# Side-chain replacements in a minibinder against a THAP4-like beta-barrel

## Sequences and site

The target is a bacterial protein containing a THAP4-like heme-binding beta-barrel domain, and the sequence used may cover only one domain.

Target: MSTDVAAETNLGTALTPRADHPRNTNTVSSYRAVPSHATTAVNLGPLAELPGYWEGTGFSLIARPDFDPDNADGFFLQLNLLRETIEFSSIGSPVPNRGSQQEDVNLFGVTYLHRVTDAATGGALHIEPGIWMNIPGTAADGSDGSVTRLSTVPHGNAVCAVGFAQTADLDGIPDIPSLSTVPYAVGAPPPPPGTPNPYAAYDLGVDTPYRTNPLPSTITQALVDDPITMLRDALRGQTMTHVTRLILDTAGGGGVSNIPFITRNADATDLECVFAVERVRLPGGNEVMQLQYQQVALLSFRGMVYPHVTVGTLIRAF

Starting binder, 64 residues: MIFLYYLAQRLIRKIPGLSKEEQKKKIKEFLEEVRNRKGYEYATEEYIMSALDMSAKVVKKELS

Computed backbone of the complex, before any changes:
């Protein structure tokens, strides 16, 4: 009787390459004829290191509309530690982008599937299919090219985000700017990091039925105030030698499309994200590919904007 | 403001003679200027679209 069946049920093997897995053999998407690995890397440009299987942990902070008439603030604060996987697959051949006023522009990209569970309970939280694309010939001074992301977002919407890539060599730990999670009035600028949060649900010292309970002890006030804290903590003891940042926003000609039922209760208006594809040396000396991301989706209801923040740190198991 | 931070960084790095601390200060000043603008949302969108036009001219130009 084969021991391979028993090994396939061991989640521990998900963190190392599996010898029989197609992604271990320089394989790209099987639904199209594909070029060589080297040609695929050139076509993918700033996306070249994404193909593979990534595993890691994260944190999400979401303010959901709450219809309990006793809840004066009108939202429930959902906080989760995340266990996540992202599987990126190269498309392998050009993706024609149709224009009404130009010939096709050929893009090159990856498909992905992002799976998220609650790290404390094991409960499923989110599944997100999507596509990232490189727009060839768009590198410029200060930019390693233009990129797009087409995705679903956890709350039943579709996102078109556009932006640019930046690549850097370094020898250390980069600064990552802080974020504010403070809700703010529609039309007002987002509060700067460090702005005091007046809502009881965001104060972990306040006992309230309108926040996730129980919370793991690793969800701290510092993390709720600034979820970038988890990204910085993950870098402690590492040395980063290379990074490609994919910096995207829906405001620059893309957008967010919501399921109509959702928009009657809450309206997702904008998404911005940075995906940092990192080469790091771990404290033990091993060099790995790491992905750190931060994402802010803006949800509006009852005249207020609620930043929904997700951060994650993943290692490419390949 | 994530996008605007990295846009500011991209632009400010091109100014000759600035130390890393001077660059950080200028990034902060840029972001505060944008926050304090009347019509903040419109101004932010214009900055992003302008940056993408510089970076993704073919895509942005042909889609507009």
């Amino acid at each position: 009787m084969s021991t391979d069946v028993a090994a396939e049920t061991n989640l521990g093997t998900a963190l190392t390459p599996r010898a029989d897995h197609p992604r271990n053999t320089n394989t790209v998407s099987s639904y199209r004829a594909v070029p060589s690995h080297a040609t695929t890397a050139v076509n993918l440009g700033p996306l070249a290191e994404l193909p593979g299987y990534w595993e890691g942990t994260g944190f999400s902070l979401i303010a959901r509309p709450d219809f309990d008439p006793d809840n004066a603030d009108g939202f429930f604060l959902q906080l989760n530690l995340l266990r996540e996987t992202i599987e990126f697959s190269s498309i392998g051949s050009p993706v024609p982008n149709r224009g009404s006023q130009q010939e096709d522009v050929n893009l090159f990209g990856v498909t992905y599937l992002h799976r998220v569970t609650d790290a404390a309970t094991g409960g499923a939280l989110h599944i997100e299919p999507g596509i990232w694309m490189n727009i060839p010939g768009t590198a410029a001074d200060g930019s390693d090219g233009s990129v797009t992301r087409l995705s679903t977002v956890p709350h039943g919407n579709a996102v078109c985000a556009v932006g640019f890539a930046q690549t850097a060599d370094l020898d250390g730990i980069p600064d990552i700017p802080s974020l504010s999670t403070v809700p703010y009035a529609v039309g007002a600028p987002p509060p700067p990091p460090g702005t005091p949060n007046p809502y009881a649900a965001y104060d972990l010292g306040v006992d309230t039925p309108y926040r996730t309970n129980p919370l793991p002890s690793t969800i701290t006030q510092a993390l709720v105030d600034d979820p970038i804290t988890m990204l910085r903590d993950a870098l402690r003891g590492q040395t980063m030698t290379h990074v490609t940042r994919l910096i995207l926003d829906t405001a620059g000609g893309g957008g967010v499309s919501n399921i109509p039922f959702i928009t009657r209760n809450a309206d997702a208006t904008d998404l911005e994200c940075v995906f940092a594809v990192e080469r790091v040396r771990l404290p033990g000396g091993n060099e790995v590919m790491q992905l750190q991301y931060q994402q802010v989706a803006l949800l509006s209801f009852r005249g207020m904007v609620y930043p929904h923040v997700t951060v994650g740190t993943l290692i490419r198991a390949f | 403001m994530i996008f605007l931070y990295y846009l500011a960084q991209r632009l400010i790095r091109k100014i000759p003679g600035l130390s890393k601390e001077e660059q950080k200060k200028k990034i902060k000043e840029f972001l505060e200027e944008v926050r304090n603008r009347k019509g903040y949302e419109y101004a932010t969108e214009e900055y992003i679209m302008s940056a993408l036009d510089m970076s993704a001219k073919v895509v942005k130009k042909e889609l507009s």

The site consists of target strands bearing F164, R245, I247, D249, E272 and V274, together with loops bearing P177, P189, P190 and A251. The binder has three helices. Helix 1 lays I2, F3 and Y6 on the strands, and the backbone of its N-terminal end hydrogen-bonds to target E272. Helix 2 and the loop after it reach target P189 and P190, while helix 3 lies against V162, G163, A251 and G252.

All structures and effects on binding described here are computational judgments drawn from predicted models of the interface, and none is a measurement. Each candidate is built from and compared with the baseline, the best design up to that point, which is initially the starting binder.

## Helices 1 and 3 against the strands

Y6I+R10Q gives a large predicted loss. In the baseline, binder Y6 rests on target R245, I247 and V274, and binder R10 lies against target G142 and F164. The candidate has no reliable pose, so its contacts cannot be read. Isoleucine lacks the reach and flat face of tyrosine, and glutamine is shorter than arginine and uncharged. Either replacement could leave this surface less well covered.

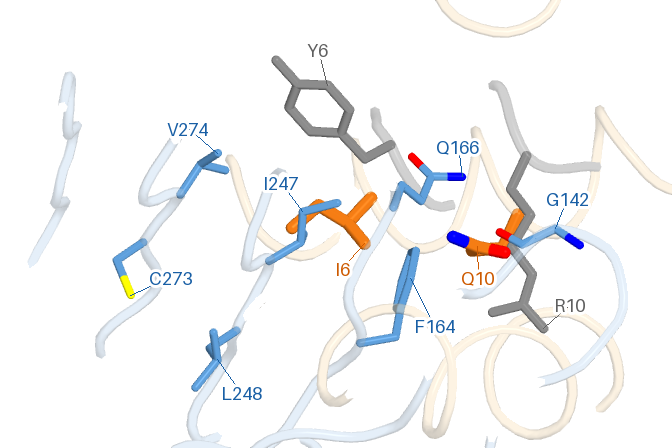
Y6I+R10Q laid onto the baseline pose near target F164, I247 and V274, with old side chains gray, new ones orange and target residues blue. Dashes in these pictures mark polar contacts in a single prediction; the description keeps to bonds found in a majority of the models.

A large loss is also predicted for I2N+M49Q. Binder I2 normally sits among target L179, E272, V274, Q294 and V296, while binder M49 touches target G252. Both replacements exchange a hydrophobic side chain for a polar amide, and the binder is no longer placed with confidence. Burying asparagine against leucine and valine is a plausible cost, although its effect is not separated from that of M49Q.

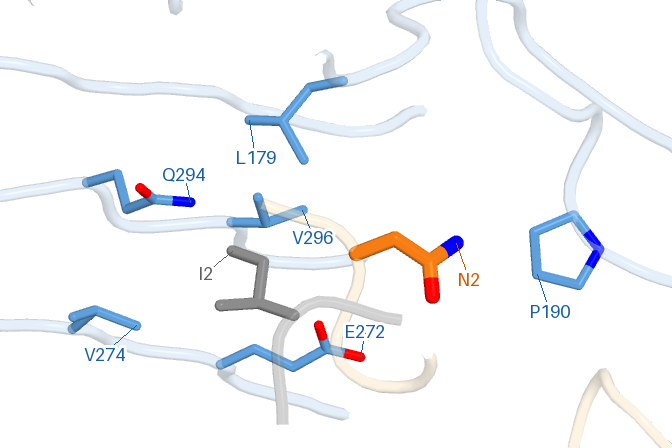
I2N beside target L179, E272, V274, Q294 and V296.

F3Y+R10Y+A43L produces a large predicted loss. Binder F3 is set against target F164, I247, L248 and D249, where the added hydroxyl of tyrosine may lack room or a partner. R10Y puts a rigid ring in place of the flexible chain beside target F164, and binder A43 has no consistent contact to lose. With no dependable model of the complex, the cause remains uncertain.

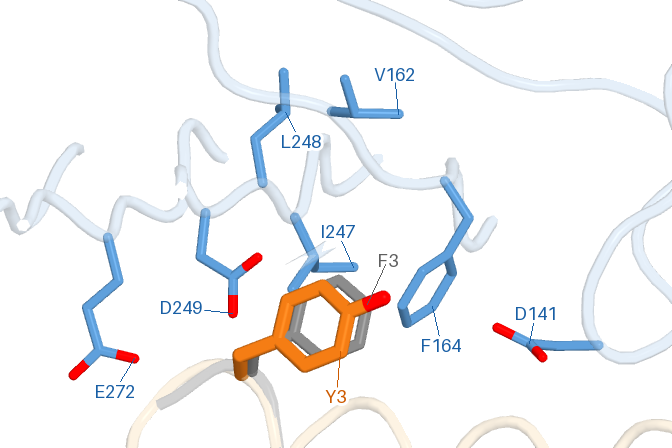
F3Y with target F164, I247, L248, D249 and E272.

For S55V+E62L, the prediction is a loss. Binder S55 only grazes target T138, S143, S146 and F164, and binder E62 makes no lasting contact. The candidate's position on the target is uncertain, and such sparse baseline contacts do little to explain why. Valine is less suited to a helix than leucine and may crowd its neighbours. The starting binder remains the baseline.

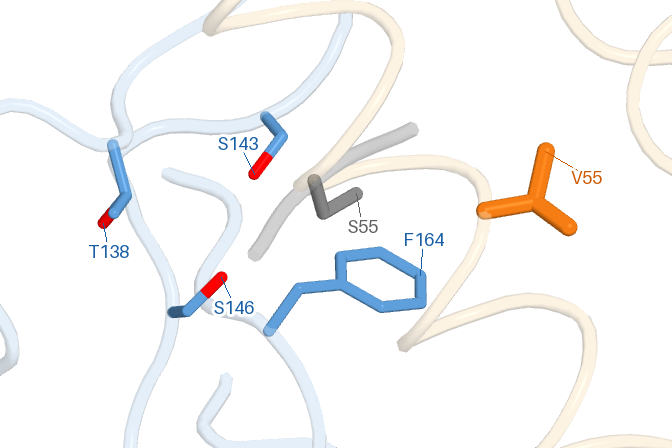
S55V laid onto the baseline pose near target T138, S143, S146 and F164.

## The binder loop and helix 1

Y42F+M54D yields a large predicted gain. Binder Y42 has no stable target contact, whereas F42 lies against target P189 and P190. Proline rings are good partners for an aromatic face, and removing the hydroxyl may help the ring settle there. Binder M54 brushes target A140, while D54 stays clear of the target.

The pose also shifts. Binder I2 gains contact with target P177, Y6 hydrogen-bonds to target R245, and L7 reaches target F164. In exchange, binder M1 loses its backbone hydrogen bond to target E272, I2 leaves target L179, and R10 leaves target G142. The new proline contact is an attractive explanation, but neither replacement is tested alone. Both are carried into the new baseline.

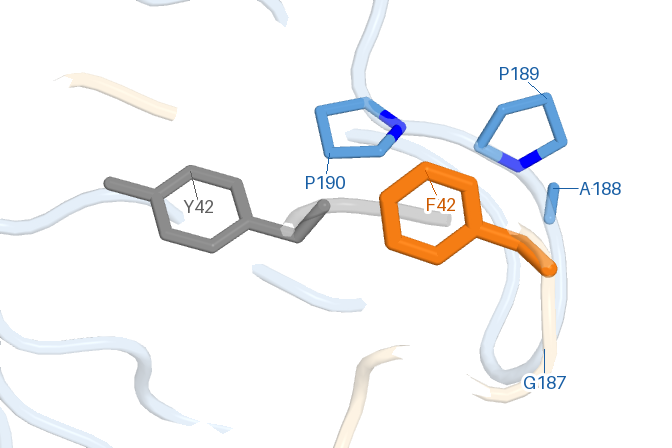
Y42F near target A188, P189 and P190, with the old binder laid onto the new pose.

Q9Y+R10S+R37S brings a large predicted loss. In the new baseline, binder Q9 hydrogen-bonds to target Q166, and R10 rests on target F164. Binder R37 forms a salt bridge with target D249 and lies against A251. Serine has neither the length nor the charge to stand in for these arginines, and tyrosine changes the hydrogen-bonding geometry at position 9. No trustworthy pose emerges, possibly because several contacts are disturbed together.

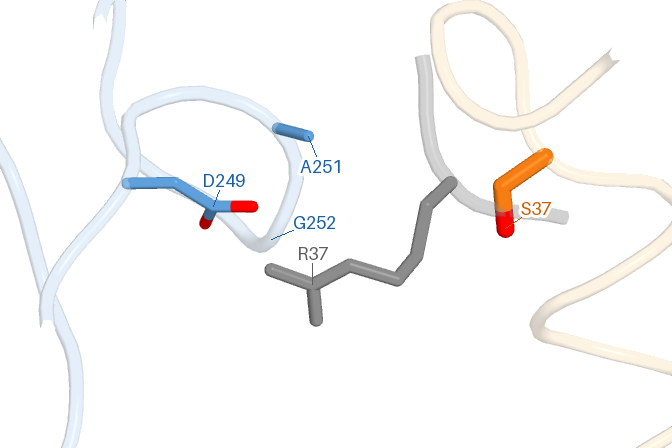
R37S laid onto the baseline pose near target D249, A251 and G252.

With L7A+R10H+R37Y, the predicted loss is again large. Binder L7 and R10 both cover target F164, and alanine and histidine shorten their reach. Tyrosine at binder position 37 cannot form a salt bridge with target D249. These are reasonable explanations, but the model does not settle on a placement in which to check them.

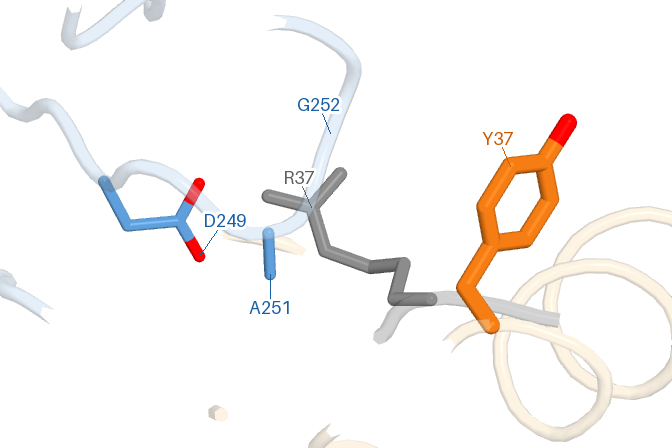
R37Y laid onto the baseline pose near target D249, A251 and G252.

L7F+R13K+R37K results in a large predicted loss. Binder F7 still meets target F164, K13 skims target Q166 as R13 does, and K37 keeps the salt bridge with target D249. However, position 37 loses contact with target A251, and the pose moves. Binder I2 leaves target P177, Y6 loses its hydrogen bond to target R245, and Y40 leaves target A251.

The bulkier ring at position 7 may displace the helix, or lysine may fit the loop less well than arginine. In this combination, preserving the salt bridge is not enough.

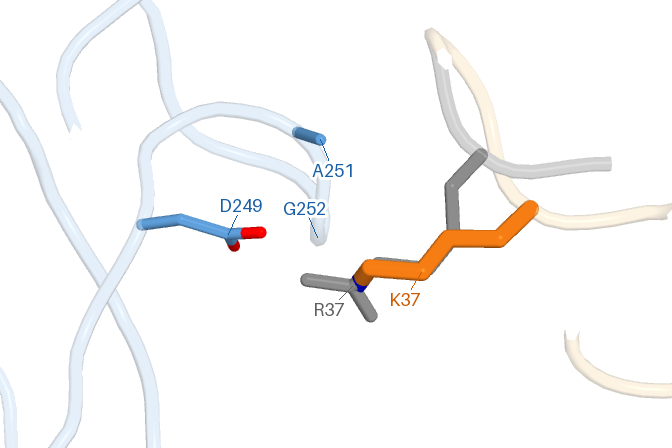
R37K beside target D249, A251 and G252.

## Positions away from the target

E32K+E41G+D53N gives a predicted gain. None of these binder positions contacts the target consistently, before or after replacement. Nearby, binder K38 gains packing against target A251, and F42 extends its contact to target A188.

The effect therefore appears indirect. Glycine may let the loop adopt a better-fitting backbone shape. Removing acidic side chains also makes the binder more positive, which could suit a site containing target D249, D270 and E272. The contributions cannot be separated, and all three replacements enter the baseline.

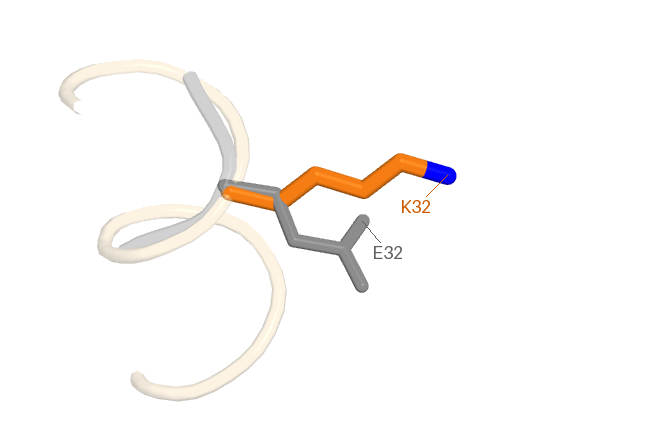
E32K, with no target residue close enough to be drawn.

## The N-terminus and the loop beside target A251

A large predicted loss follows I2Y+R13H+K38F. Binder I2 fits against target P177, E272 and V274, a space that may be too tight for tyrosine. Binder R13 has only a marginal contact with target Q166. Binder K38 rests on target A251 and shares a backbone hydrogen bond with it, an arrangement that phenylalanine could disturb. The candidate cannot be positioned reliably, so these explanations remain inferences.

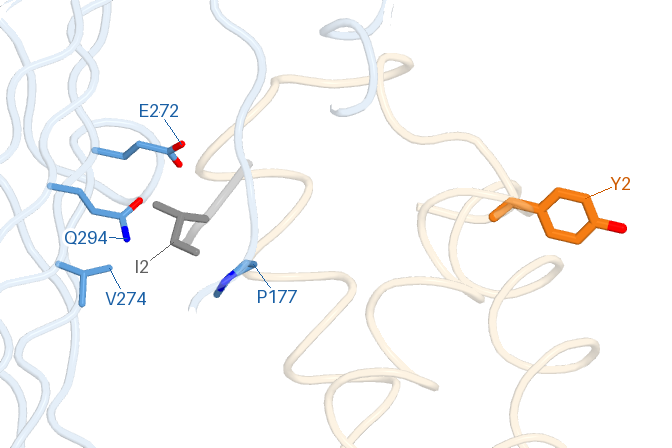
I2Y laid onto the baseline pose near target P177, E272, V274 and Q294.

M1L+F3L+K38R comes out as a predicted loss. Binder L1 keeps target P190 and adds L179, P307 and a backbone hydrogen bond to E272. Binder R38 stays against target A251, trading the backbone bond there for a hydrogen bond to the T250 backbone and a salt bridge with D270. Binder I2 gains target L179, C273 and Q294 but leaves P177.

Against these additions, binder L3 retains only target D249 and E272, giving up the contacts F3 makes with G163, F164, I247 and L248. Binder Y6 also loses target F164 and Q166. Packing on the central strands seems to matter more than the new contacts around them, although F3L is not isolated.

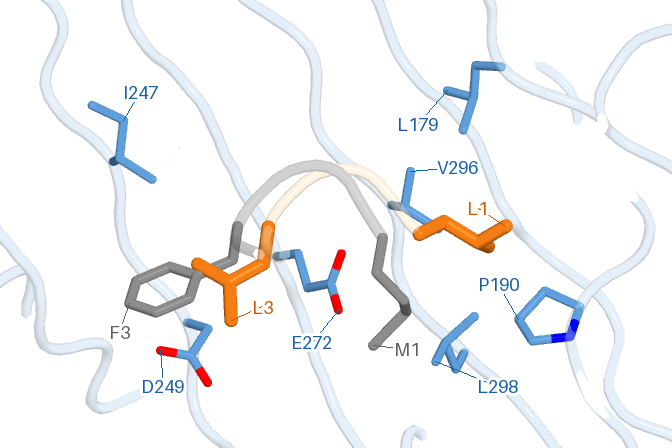
F3L and M1L with target L179, P190, I247, D249 and E272.

F3M+Y5F leads to a large predicted loss. Methionine keeps binder position 3 hydrophobic but lacks the rigid ring that spans the target strands. Y5F removes only a hydroxyl from the binder ring resting on target P177. No reliable pose is available, though the outcome is consistent with a preference for phenylalanine at position 3.

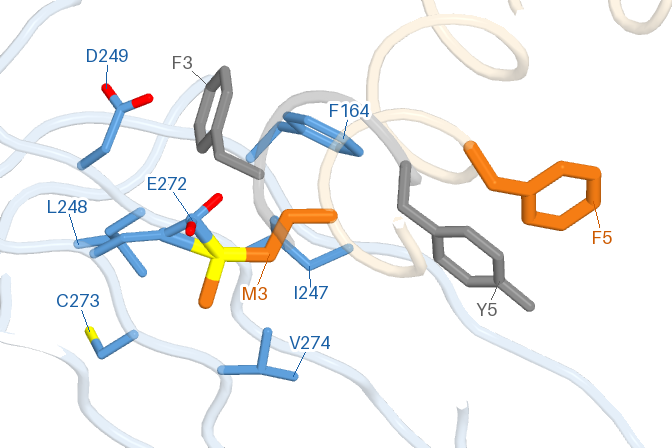
F3M+Y5F with target F164, I247, L248, D249 and E272.

For R37Q+K38P+Y40N, a large loss is predicted. All three baseline residues touch target A251. Glutamine removes the charge paired with target D249, proline restricts the binder backbone where it bonds to A251, and asparagine replaces an aromatic surface. The binder's placement becomes uncertain, plausibly because the loop no longer matches this edge of the site.

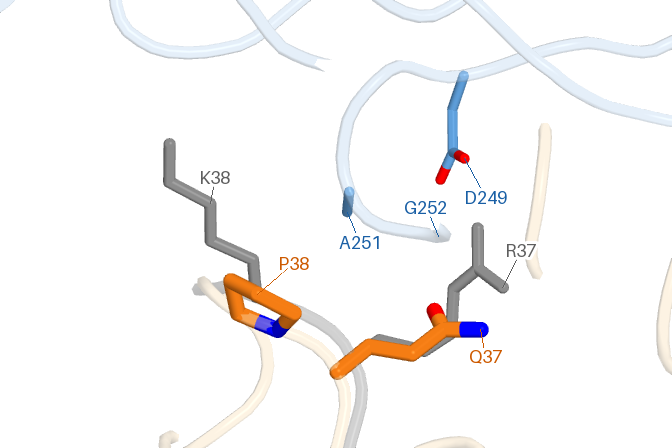
R37Q and K38P beside target D249, A251 and G252.

## Helices 1 and 2 outside the contact surface

A8V+L31I registers a predicted loss. Neither binder position has a persistent target contact in either design, yet binder F3 loses target G163, and binder K61 loses its salt bridge with target D175. Both new side chains branch close to the backbone and may alter how the helices pack, but the contacts do not establish a cause. The baseline is unchanged.

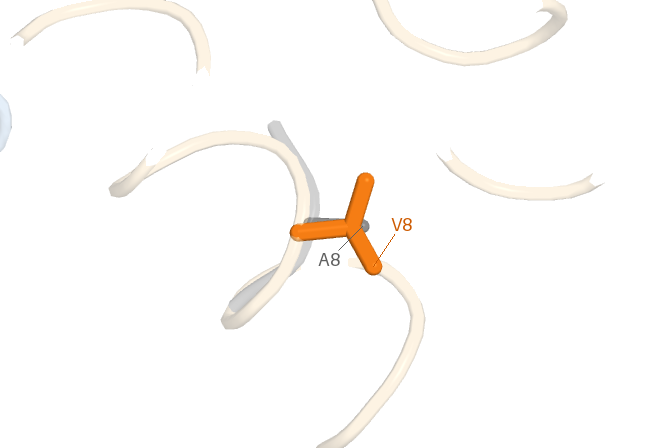
A8V, with no target residue close enough to be drawn.

## What the target wants from a binder

The best design carries E32K+E41G+Y42F+D53N+M54D. It shows a large predicted gain over the start and has a confidently modelled interface.

Final binder: MIFLYYLAQRLIRKIPGLSKEEQKKKIKEFLKEVRNRKGYGFATEEYIMSALNDSAKVVKKELS

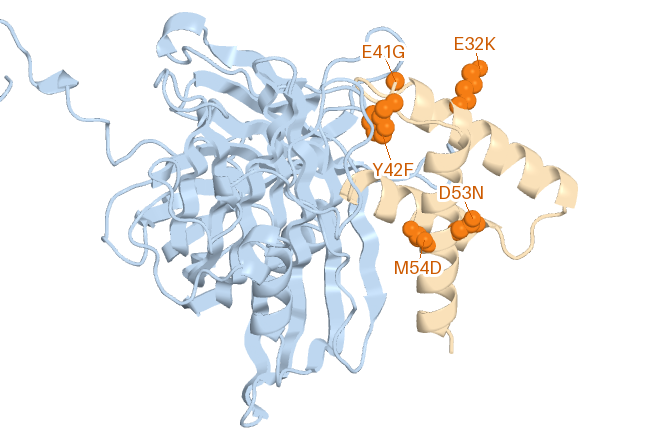
The final complex, with the target pale blue, the binder pale orange and side chains that differ from the start as orange spheres.

On the strands, the predictions favor a compact hydrophobic residue at binder position 2 against target P177 and V274, and phenylalanine at position 3 across target F164, I247 and L248. The backbone at both positions bonds to target E272. Binder Y6 supplies a ring and a hydrogen bond to target R245. Binder L7 and R10 cover target F164, Y5 meets target P177, and Q9 pairs with target Q166.

In the binder loop, the favored arrangement has R37 pairing with target D249, K38 and Y40 against target A251, and F42 on target A188, P189 and P190. Binder K14 and K61 add salt bridges to target D144 and D175.

The predictions disfavor combinations that shrink, enlarge or add polarity to the hydrophobic residues on the strands, replace binder R10 or R37, or add beta-branched residues to the helices. Extra peripheral contacts do not appear to compensate for lost central packing. Because every candidate combines replacements, these preferences are better supported as a pattern than at any single position.